The target is a GrpB family protein from Bacillaceae, and its site combines a helical surface with neighbouring strands and a loop. The binder is a nanobody, numbered sequentially along its chain rather than by an antibody convention. None of these designs has been made or assayed, and every structure and binding effect is a prediction.

Target sequence: MARKVEVTEYQPDWKAFCQSEVHRLSLVLDQEQVHFHHIGSTAVPGLAAKPIIDLLAEVPDLSWIDRRSPLIESKLGYIARGENGIAGRRYFFYETGDGTRLFHLHAYPVNHPEIERHLAFRDYLIAHPNTARSYGTLKKKLADKHPDDIDSYISGKDEFVKEAERAALKWKKGCP

Starting nanobody: EVQLVESGGGLVQAGGSLRLSCVASGIILKNHDMAWYRQPPGNERDWVATIIDEDTKEADSVKGRFTVSRDNAKNTLYLQMNSLEPEDTATYYCWDHKYFIWGQGTLVTVSS

Backbone model:
Amino acid sequence: MARKVEVTEYQPDWKAFCQSEVHRLSLVLDQEQVHFHHIGSTAVPGLAAKPIIDLLAEVPDLSWIDRRSPLIESKLGYIARGENGIAGRRYFFYETGDGTRLFHLHAYPVNHPEIERHLAFRDYLIAHPNTARSYGTLKKKLADKHPDDIDSYISGKDEFVKEAERAALKWKKGCP
Amino acid sequence: EVQLVESGGGLVQAGGSLRLSCVASGIILKNHDMAWYRQPPGNERDWVATIIDEDTKEADSVKGRFTVSRDNAKNTLYLQMNSLEPEDTATYYCWDHKYFIWGQGTLVTVSS
């Protein structure tokens, strides 16, 4: 069955849920060794988004996270997917007991270029509310158009996301 | 059907103590990651404390004053709140991570 595409208005609870999930993760991923960030659309106040909270973990190296991957799965209930399309990443997802996707965990070794991309994108949208509003409108339109077609939803936002990421990285380099 | 029912809220003077309870039905509580959240009047819901197996963690704002625990025989989660301050005034919610559900909440009012 095709996965449903649902975009909701911004939910303040997303911040609290991310904070709690960082705590759950820190029982396996020691915070003295790992820096956690709330990333993606749910990290941008006011931005309509799929209600899936993206977390980024800056880890010492890939072998460090690989040694802990079994506990992330068995103790915290995540499903590991390896790189899942991005070299040097470890990707995990979490679904509730009824199959609702709630969390994505992106682990990167420190200094991985994807860290800057994720953080710049988030920070840029926070600093540019009109751009965030345009993105939210686009997402709602795509979800209405493709309610049972996650691939078409993702494809439909790709150009906007790539342009915003390029702008975000340039903006961050010029930020005083 | 999974249900979480909080109780133990009330009016208490600053410096006082309360113990909140959350009775679970439809789940075996010890097999679930559980948490307490609170919503101050007119504000967003904040995370308070989490328990996973025997491990607990409390938010910095309540650390040293609040303790989360559970009694698996009674299928009940507890929040012991000591040294209460007026800023602790909120509706407190029990939360189940596996099914992502809330209880109805119990109101705690801390008077100065």

The target presents Phe17, Ser20, His23, Arg24 and Leu27 on a helix, with Lys75, Tyr94 and Leu102 nearby. Each round alters the parent sequence, the best design so far.

## Round 1: positions 58 and 99

Tyrosine in place of Glu58 (CDR2), with lysine in place of Tyr99 (CDR3), is predicted to boost binding. Position 58, previously without a steady partner, now grazes the target's His23, while binder residues 98 and 99 let go of the target's Gly97. These contacts do not explain the gain. Both replacements enter the parent sequence.

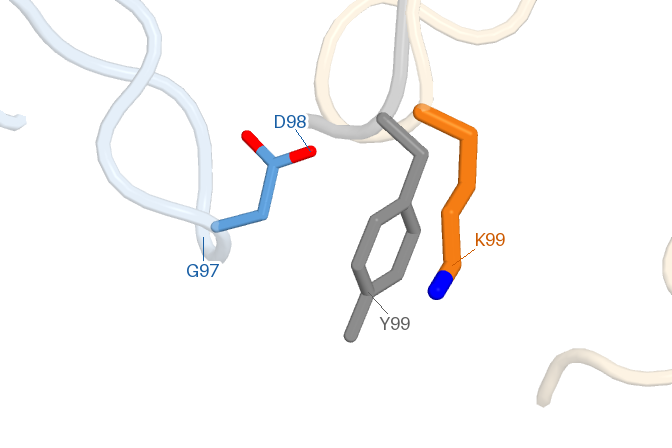
Lysine in place of Tyr99 near the target's Gly97 and Asp98, with the old side chain gray, the new one orange and target residues blue. Here and below, any dashes link polar atoms that lie close in one sampled model; some don't hold up in repeat predictions, and the text doesn't count them.

## Round 2: positions 57 and 97

Aspartate in place of Lys57 (CDR2) and tyrosine in place of His97 (CDR3) together underperform badly in silico. The lysine lay against the target's His23 and Leu27, and the histidine hydrogen-bonded to its Glu21, Arg24 and Tyr94. The variant cannot be placed reliably, so the cause is unclear. Neither replacement is kept.

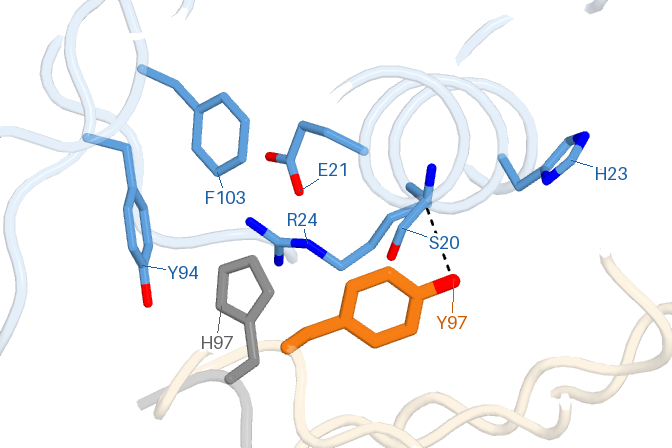
Tyrosine in place of His97, with the target's Ser20, Glu21, Arg24 and Tyr94.

## Round 3: positions 55 and 100

Glutamate in place of both Asp55 (CDR2) and Phe100 (CDR3) is expected to reduce affinity sharply, and no dependable complex emerges. In the parent sequence, Asp55 touches the target's Leu27 and pairs with its Lys75, while Phe100 rests on its Phe17 and Leu102. A charge on that hydrophobic patch is plausibly costly, though the two replacements cannot be separated.

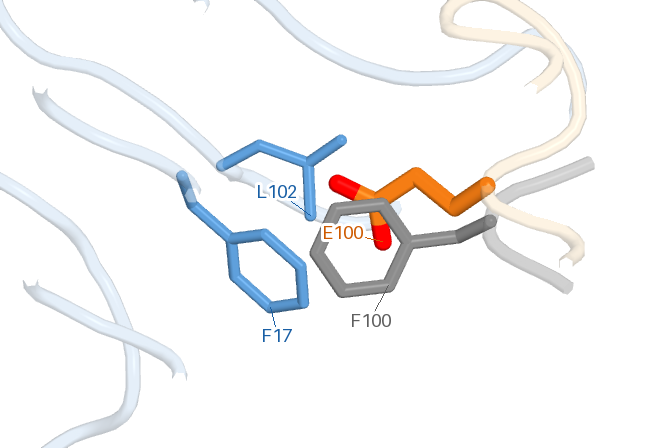
Glutamate in place of Phe100, beside the target's Phe17 and Leu102.

## Round 4: positions 52, 55 and 97

Valine in place of Ile52, lysine in place of Asp55 and tyrosine in place of His97 jointly outperform the parent sequence in silico. In CDR2, Val52 preserves contact with the target's Arg24 and Leu27, and Lys55 trades the salt bridge to Lys75 for a hydrogen bond to Leu27's backbone. Tyr97 gives up histidine's side-chain hydrogen bonds but bonds to the side chain and backbone of the target's Ser20, while still leaning on Arg24. No single replacement can be credited, and all three are carried forward.

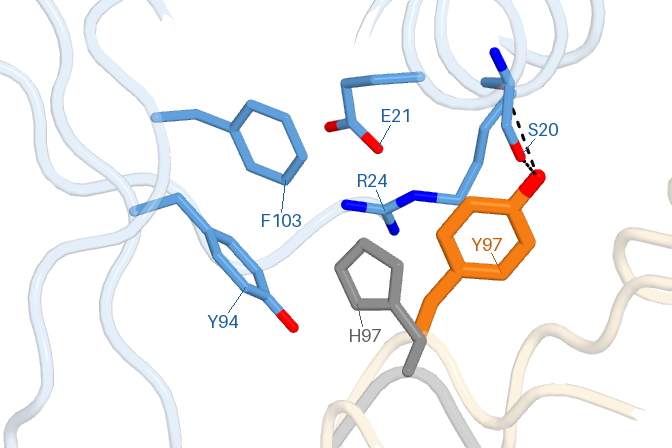
Tyrosine in place of His97, among the target's Ser20, Arg24, Tyr94 and Phe103.

## Round 5: positions 33, 50 and 98

Leucine in place of Asp33 (CDR1), serine in place of Thr50 (CDR2) and asparagine in place of Lys98 (CDR3) are predicted to diminish binding greatly, leaving the binder's position uncertain. Asp33 formed a salt bridge with the target's Arg24, Thr50 touched Arg24 and Leu27, and Lys98 was peripheral. Leucine cannot balance arginine's charge, which may contribute. The set is dropped.

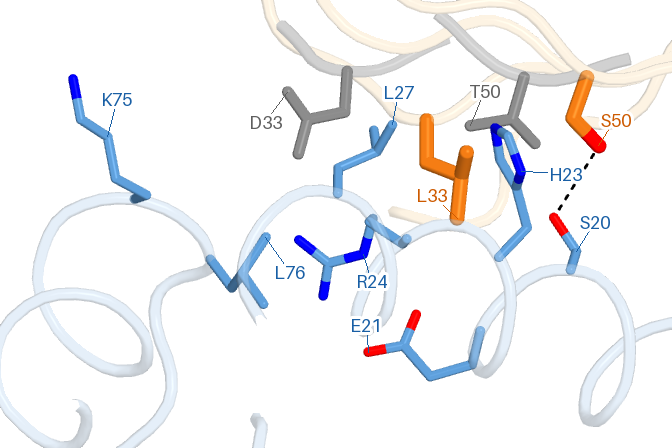
Leucine in place of Asp33 and serine in place of Thr50, near the target's Arg24 and Leu27.

## Round 6: position 57

Aspartate in place of Lys57, alone, is expected to enhance affinity. It retains contact with the target's His23 and Leu27 and adds a hydrogen bond to His23, a likely source of the gain, since a carboxylate readily accepts one from histidine. It joins the parent sequence.

Asp57 and Tyr97 fared poorly together in round 2, so their value apparently depends on positions 52 and 55. Perhaps Asp57 prefers lysine at 55 to another negative charge.

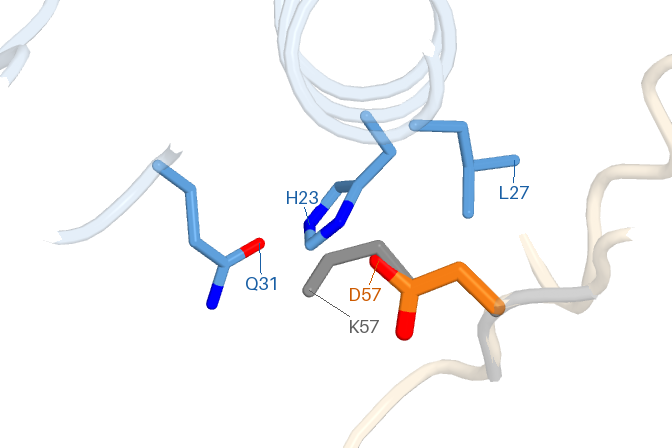
Aspartate in place of Lys57, beside the target's His23 and Leu27.

## Round 7: positions 50 and 53

With phenylalanine in place of Thr50 and asparagine in place of Asp53, both in CDR2, the design underperforms by a wide margin in silico. The ring extends position 50's contact from the target's Arg24 to His23 and Leu27, but the binder's Asp33, Lys55 and Asp57 each lose an interaction, suggesting crowding. Asn53 exchanges a salt bridge with the target's Lys75 for a hydrogen bond to its backbone. Either replacement could be responsible, and both are discarded.

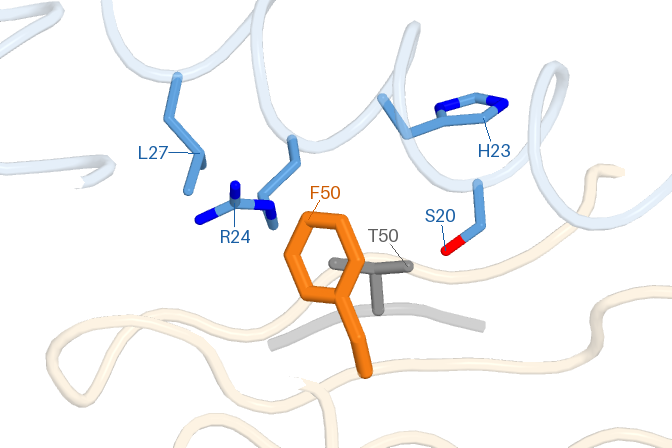
Phenylalanine in place of Thr50, against the target's His23, Arg24 and Leu27.

## Round 8: position 97

Phenylalanine in place of Tyr97 is predicted to diminish binding severely. The ring still lies on the target's Ser20 and Arg24, and the main-chain bond to its Tyr94 survives, but the hydrogen bonds to Ser20 vanish. Only a hydroxyl has been removed, implying that this polar anchor matters. Tyrosine stays.

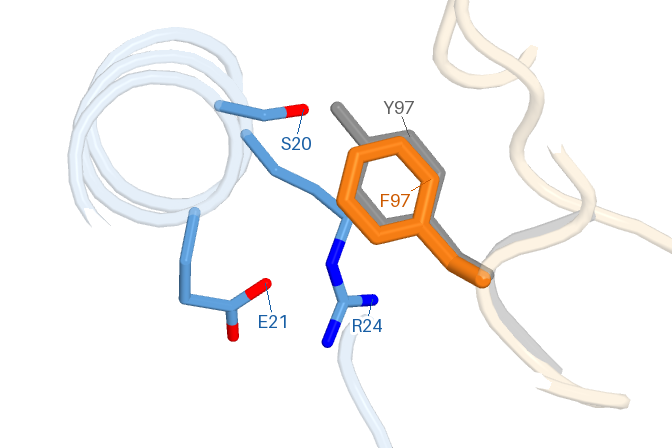
Phenylalanine in place of Tyr97, near the target's Ser20, Glu21 and Arg24.

## Round 9: positions 33, 57 and 100

Tyrosine in place of Asp33, glutamine in place of Asp57 and tryptophan in place of Phe100 are expected to reduce affinity steeply. No trustworthy binding mode appears. The set removes the carboxylates facing the target's Arg24 and His23 and enlarges the ring against its Phe17, Leu102 and Phe103. Any of these could hurt, and none is retained.

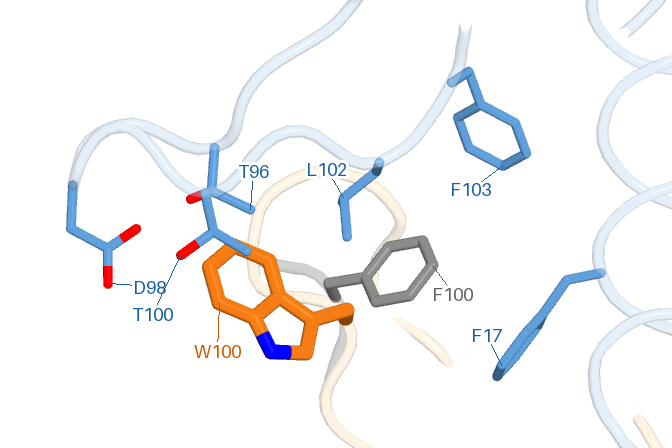
Tryptophan in place of Phe100, overlaid on the earlier design's pose near the target's Phe17, Leu102 and Phe103.

## Round 10: position 50

Arginine in place of Thr50 falls far behind in silico, with no well-defined complex. Threonine sits against the target's Arg24, where a long, positive side chain would probably meet both crowding and repulsion. The parent sequence stands.

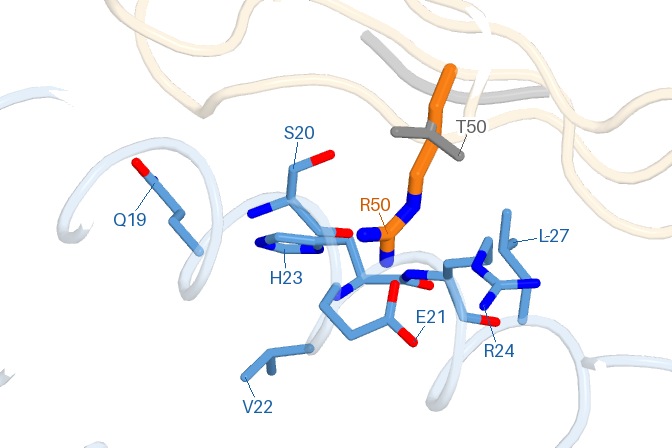
Arginine in place of Thr50, overlaid on the earlier design's pose near the target's His23, Arg24 and Leu27.

## Round 11: position 35

Glutamine in place of Ala35 (CDR1) is predicted to diminish binding markedly. Alanine only brushes the target's Ser20, whereas glutamine hydrogen-bonds to it. However, the binder's Tyr97 loses its bond to Ser20's backbone while gaining one to Glu21, and framework residues Tyr37 and Arg45 lose close packing against the target's Phe17 and Asp13. The larger residue seems to unsettle its neighbours, and alanine remains.

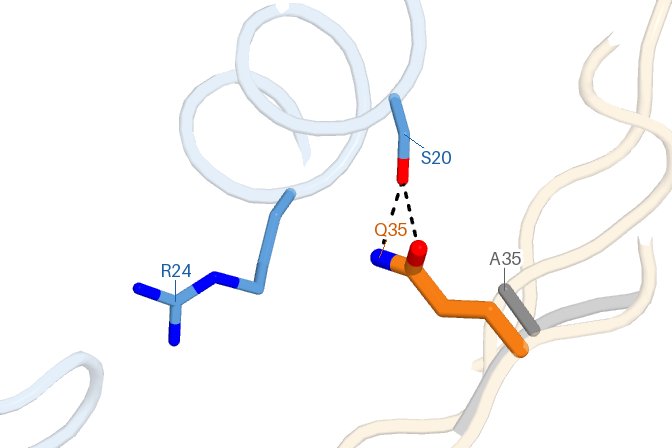
Glutamine in place of Ala35, beside the target's Ser20 and Arg24.

## Round 12: positions 52, 55 and 56

Glutamate in place of Val52, tyrosine in place of Lys55 and leucine in place of Thr56 underperform heavily in silico, with no reliable docking. All three CDR2 residues bordered the target's Leu27, Thr56 only faintly. A charge against leucine, or loss of Lys55's hydrogen bond, might be responsible. The parent sequence is unchanged.

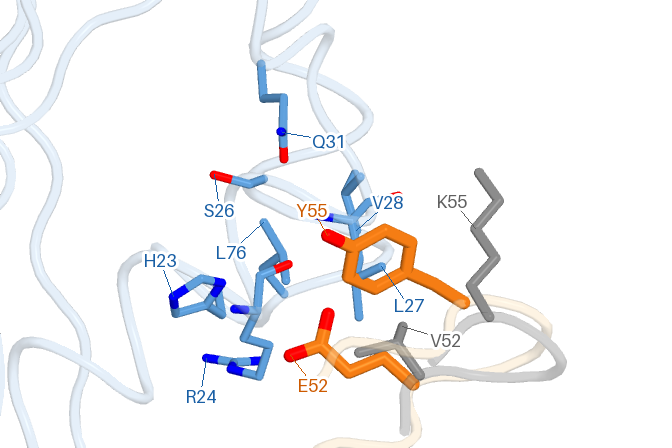
Glutamate in place of Val52 and tyrosine in place of Lys55, overlaid on the earlier design's pose near the target's Arg24 and Leu27.

## Round 13: position 97

Valine in place of Tyr97 is expected to reduce affinity drastically. It still touches the target's Arg24 but forfeits every interaction with Ser20 and the main-chain bond to Tyr94. Together with round 8, this suggests that hydrophobic contact alone is insufficient here, and tyrosine is kept.

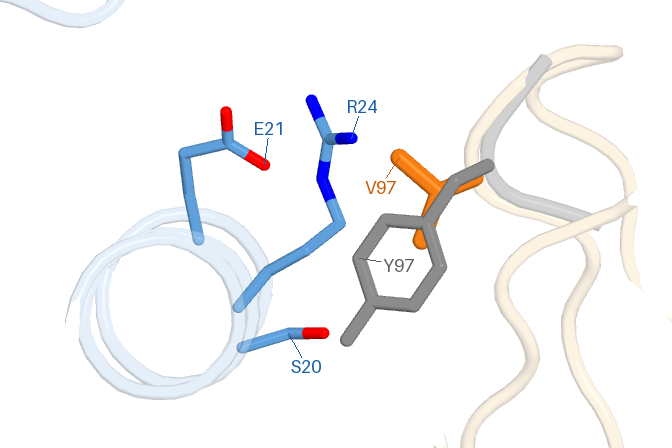
Valine in place of Tyr97, with the target's Ser20, Glu21 and Arg24.

## Round 14: position 50

For lysine in place of Thr50, binding is predicted to diminish greatly, and no convincing complex forms. Like arginine, it brings length and positive charge toward the target's Arg24. Phenylalanine's showing in round 7 hints that size alone may be a problem. Threonine remains.

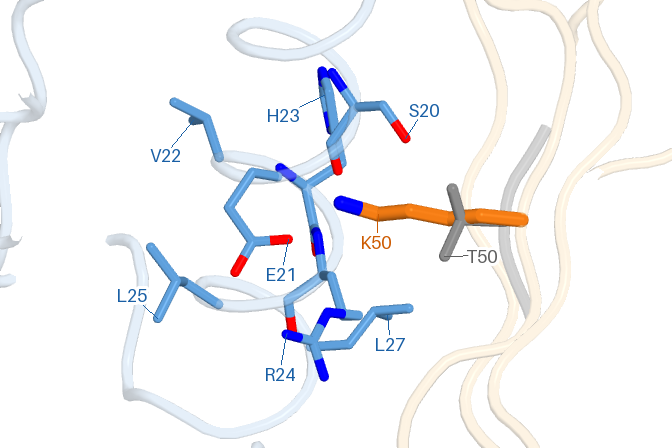
Lysine in place of Thr50, overlaid on the earlier design's pose near the target's Ser20, Arg24 and Leu27.

## Round 15: positions 57 and 100

Tyrosine in place of Asp57, with leucine in place of Phe100, strongly underperforms in silico. The pair removes the carboxylate bonded to the target's His23 and the aromatic ring against its Phe17, Leu102 and Phe103. Either loss could matter, but the binder's placement is too uncertain to tell. Both replacements are set aside.

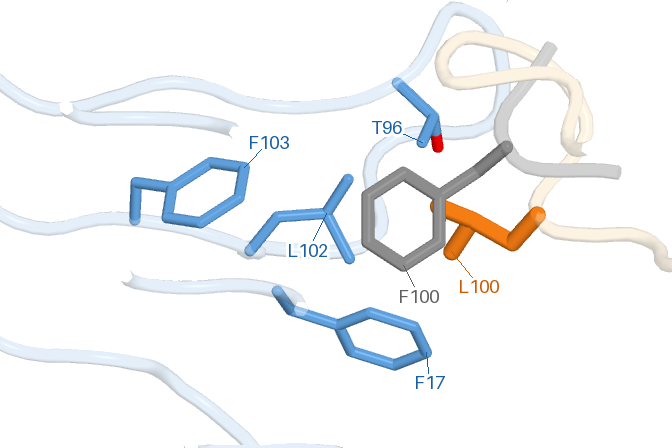
Leucine in place of Phe100, beside the target's Phe17, Leu102 and Phe103.

## Round 16: position 56

Asparagine in place of Thr56 is predicted to leave binding essentially unchanged. Both small polar residues merely skim the target's Leu27, so little seems to be at stake. Threonine is retained.

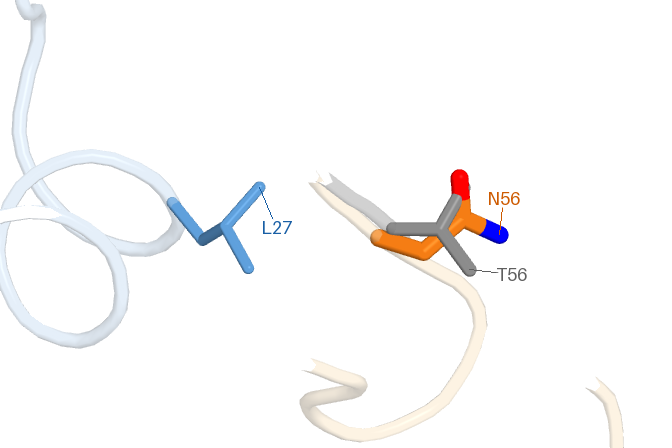
Asparagine in place of Thr56, near the target's Leu27.

## What the target asks of a binder

The best design comes from round 6 and carries Val52, Lys55, Asp57, Tyr58, Tyr97 and Lys99. It far outperforms the starting nanobody in silico, with a confidently modelled interface.

Final sequence: EVQLVESGGGLVQAGGSLRLSCVASGIILKNHDMAWYRQPPGNERDWVATIVDEKTDYADSVKGRFTVSRDNAKNTLYLQMNSLEPEDTATYYCWDYKKFIWGQGTLVTVSS

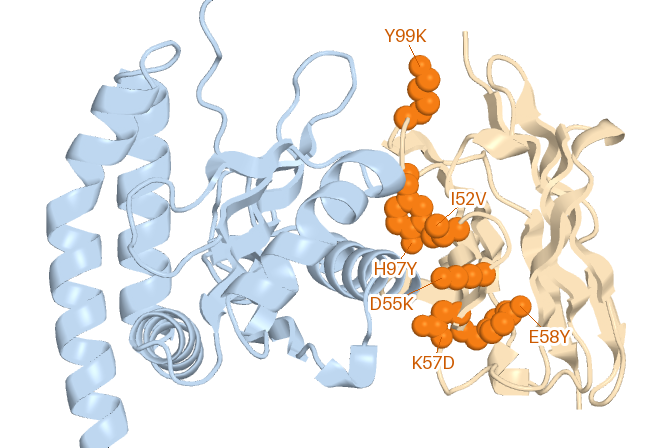
The final complex, with the target pale blue, the binder pale orange and side chains that differ from the start as orange spheres.

The predictions favor tyrosine at binder position 97, bonding to the target's Ser20, and aspartate at 57, facing its His23. These accompany Val52 and Lys55 against the target's Leu27. Asp33 and Asp53 pair with the target's Arg24 and Lys75, and Phe100 covers its Phe17, Leu102 and Phe103, although none of these three was varied alone. The binder's Tyr37, Glu44, Arg45, Trp47, Trp95 and Trp102, never altered, line the earlier part of the helix.

The predictions also favor keeping alanine at 35 and threonine at 50. They argue against enlarging either, placing positive charge beside the target's Arg24, or stripping the hydroxyl from Tyr97, even when a replacement brings new contacts of its own.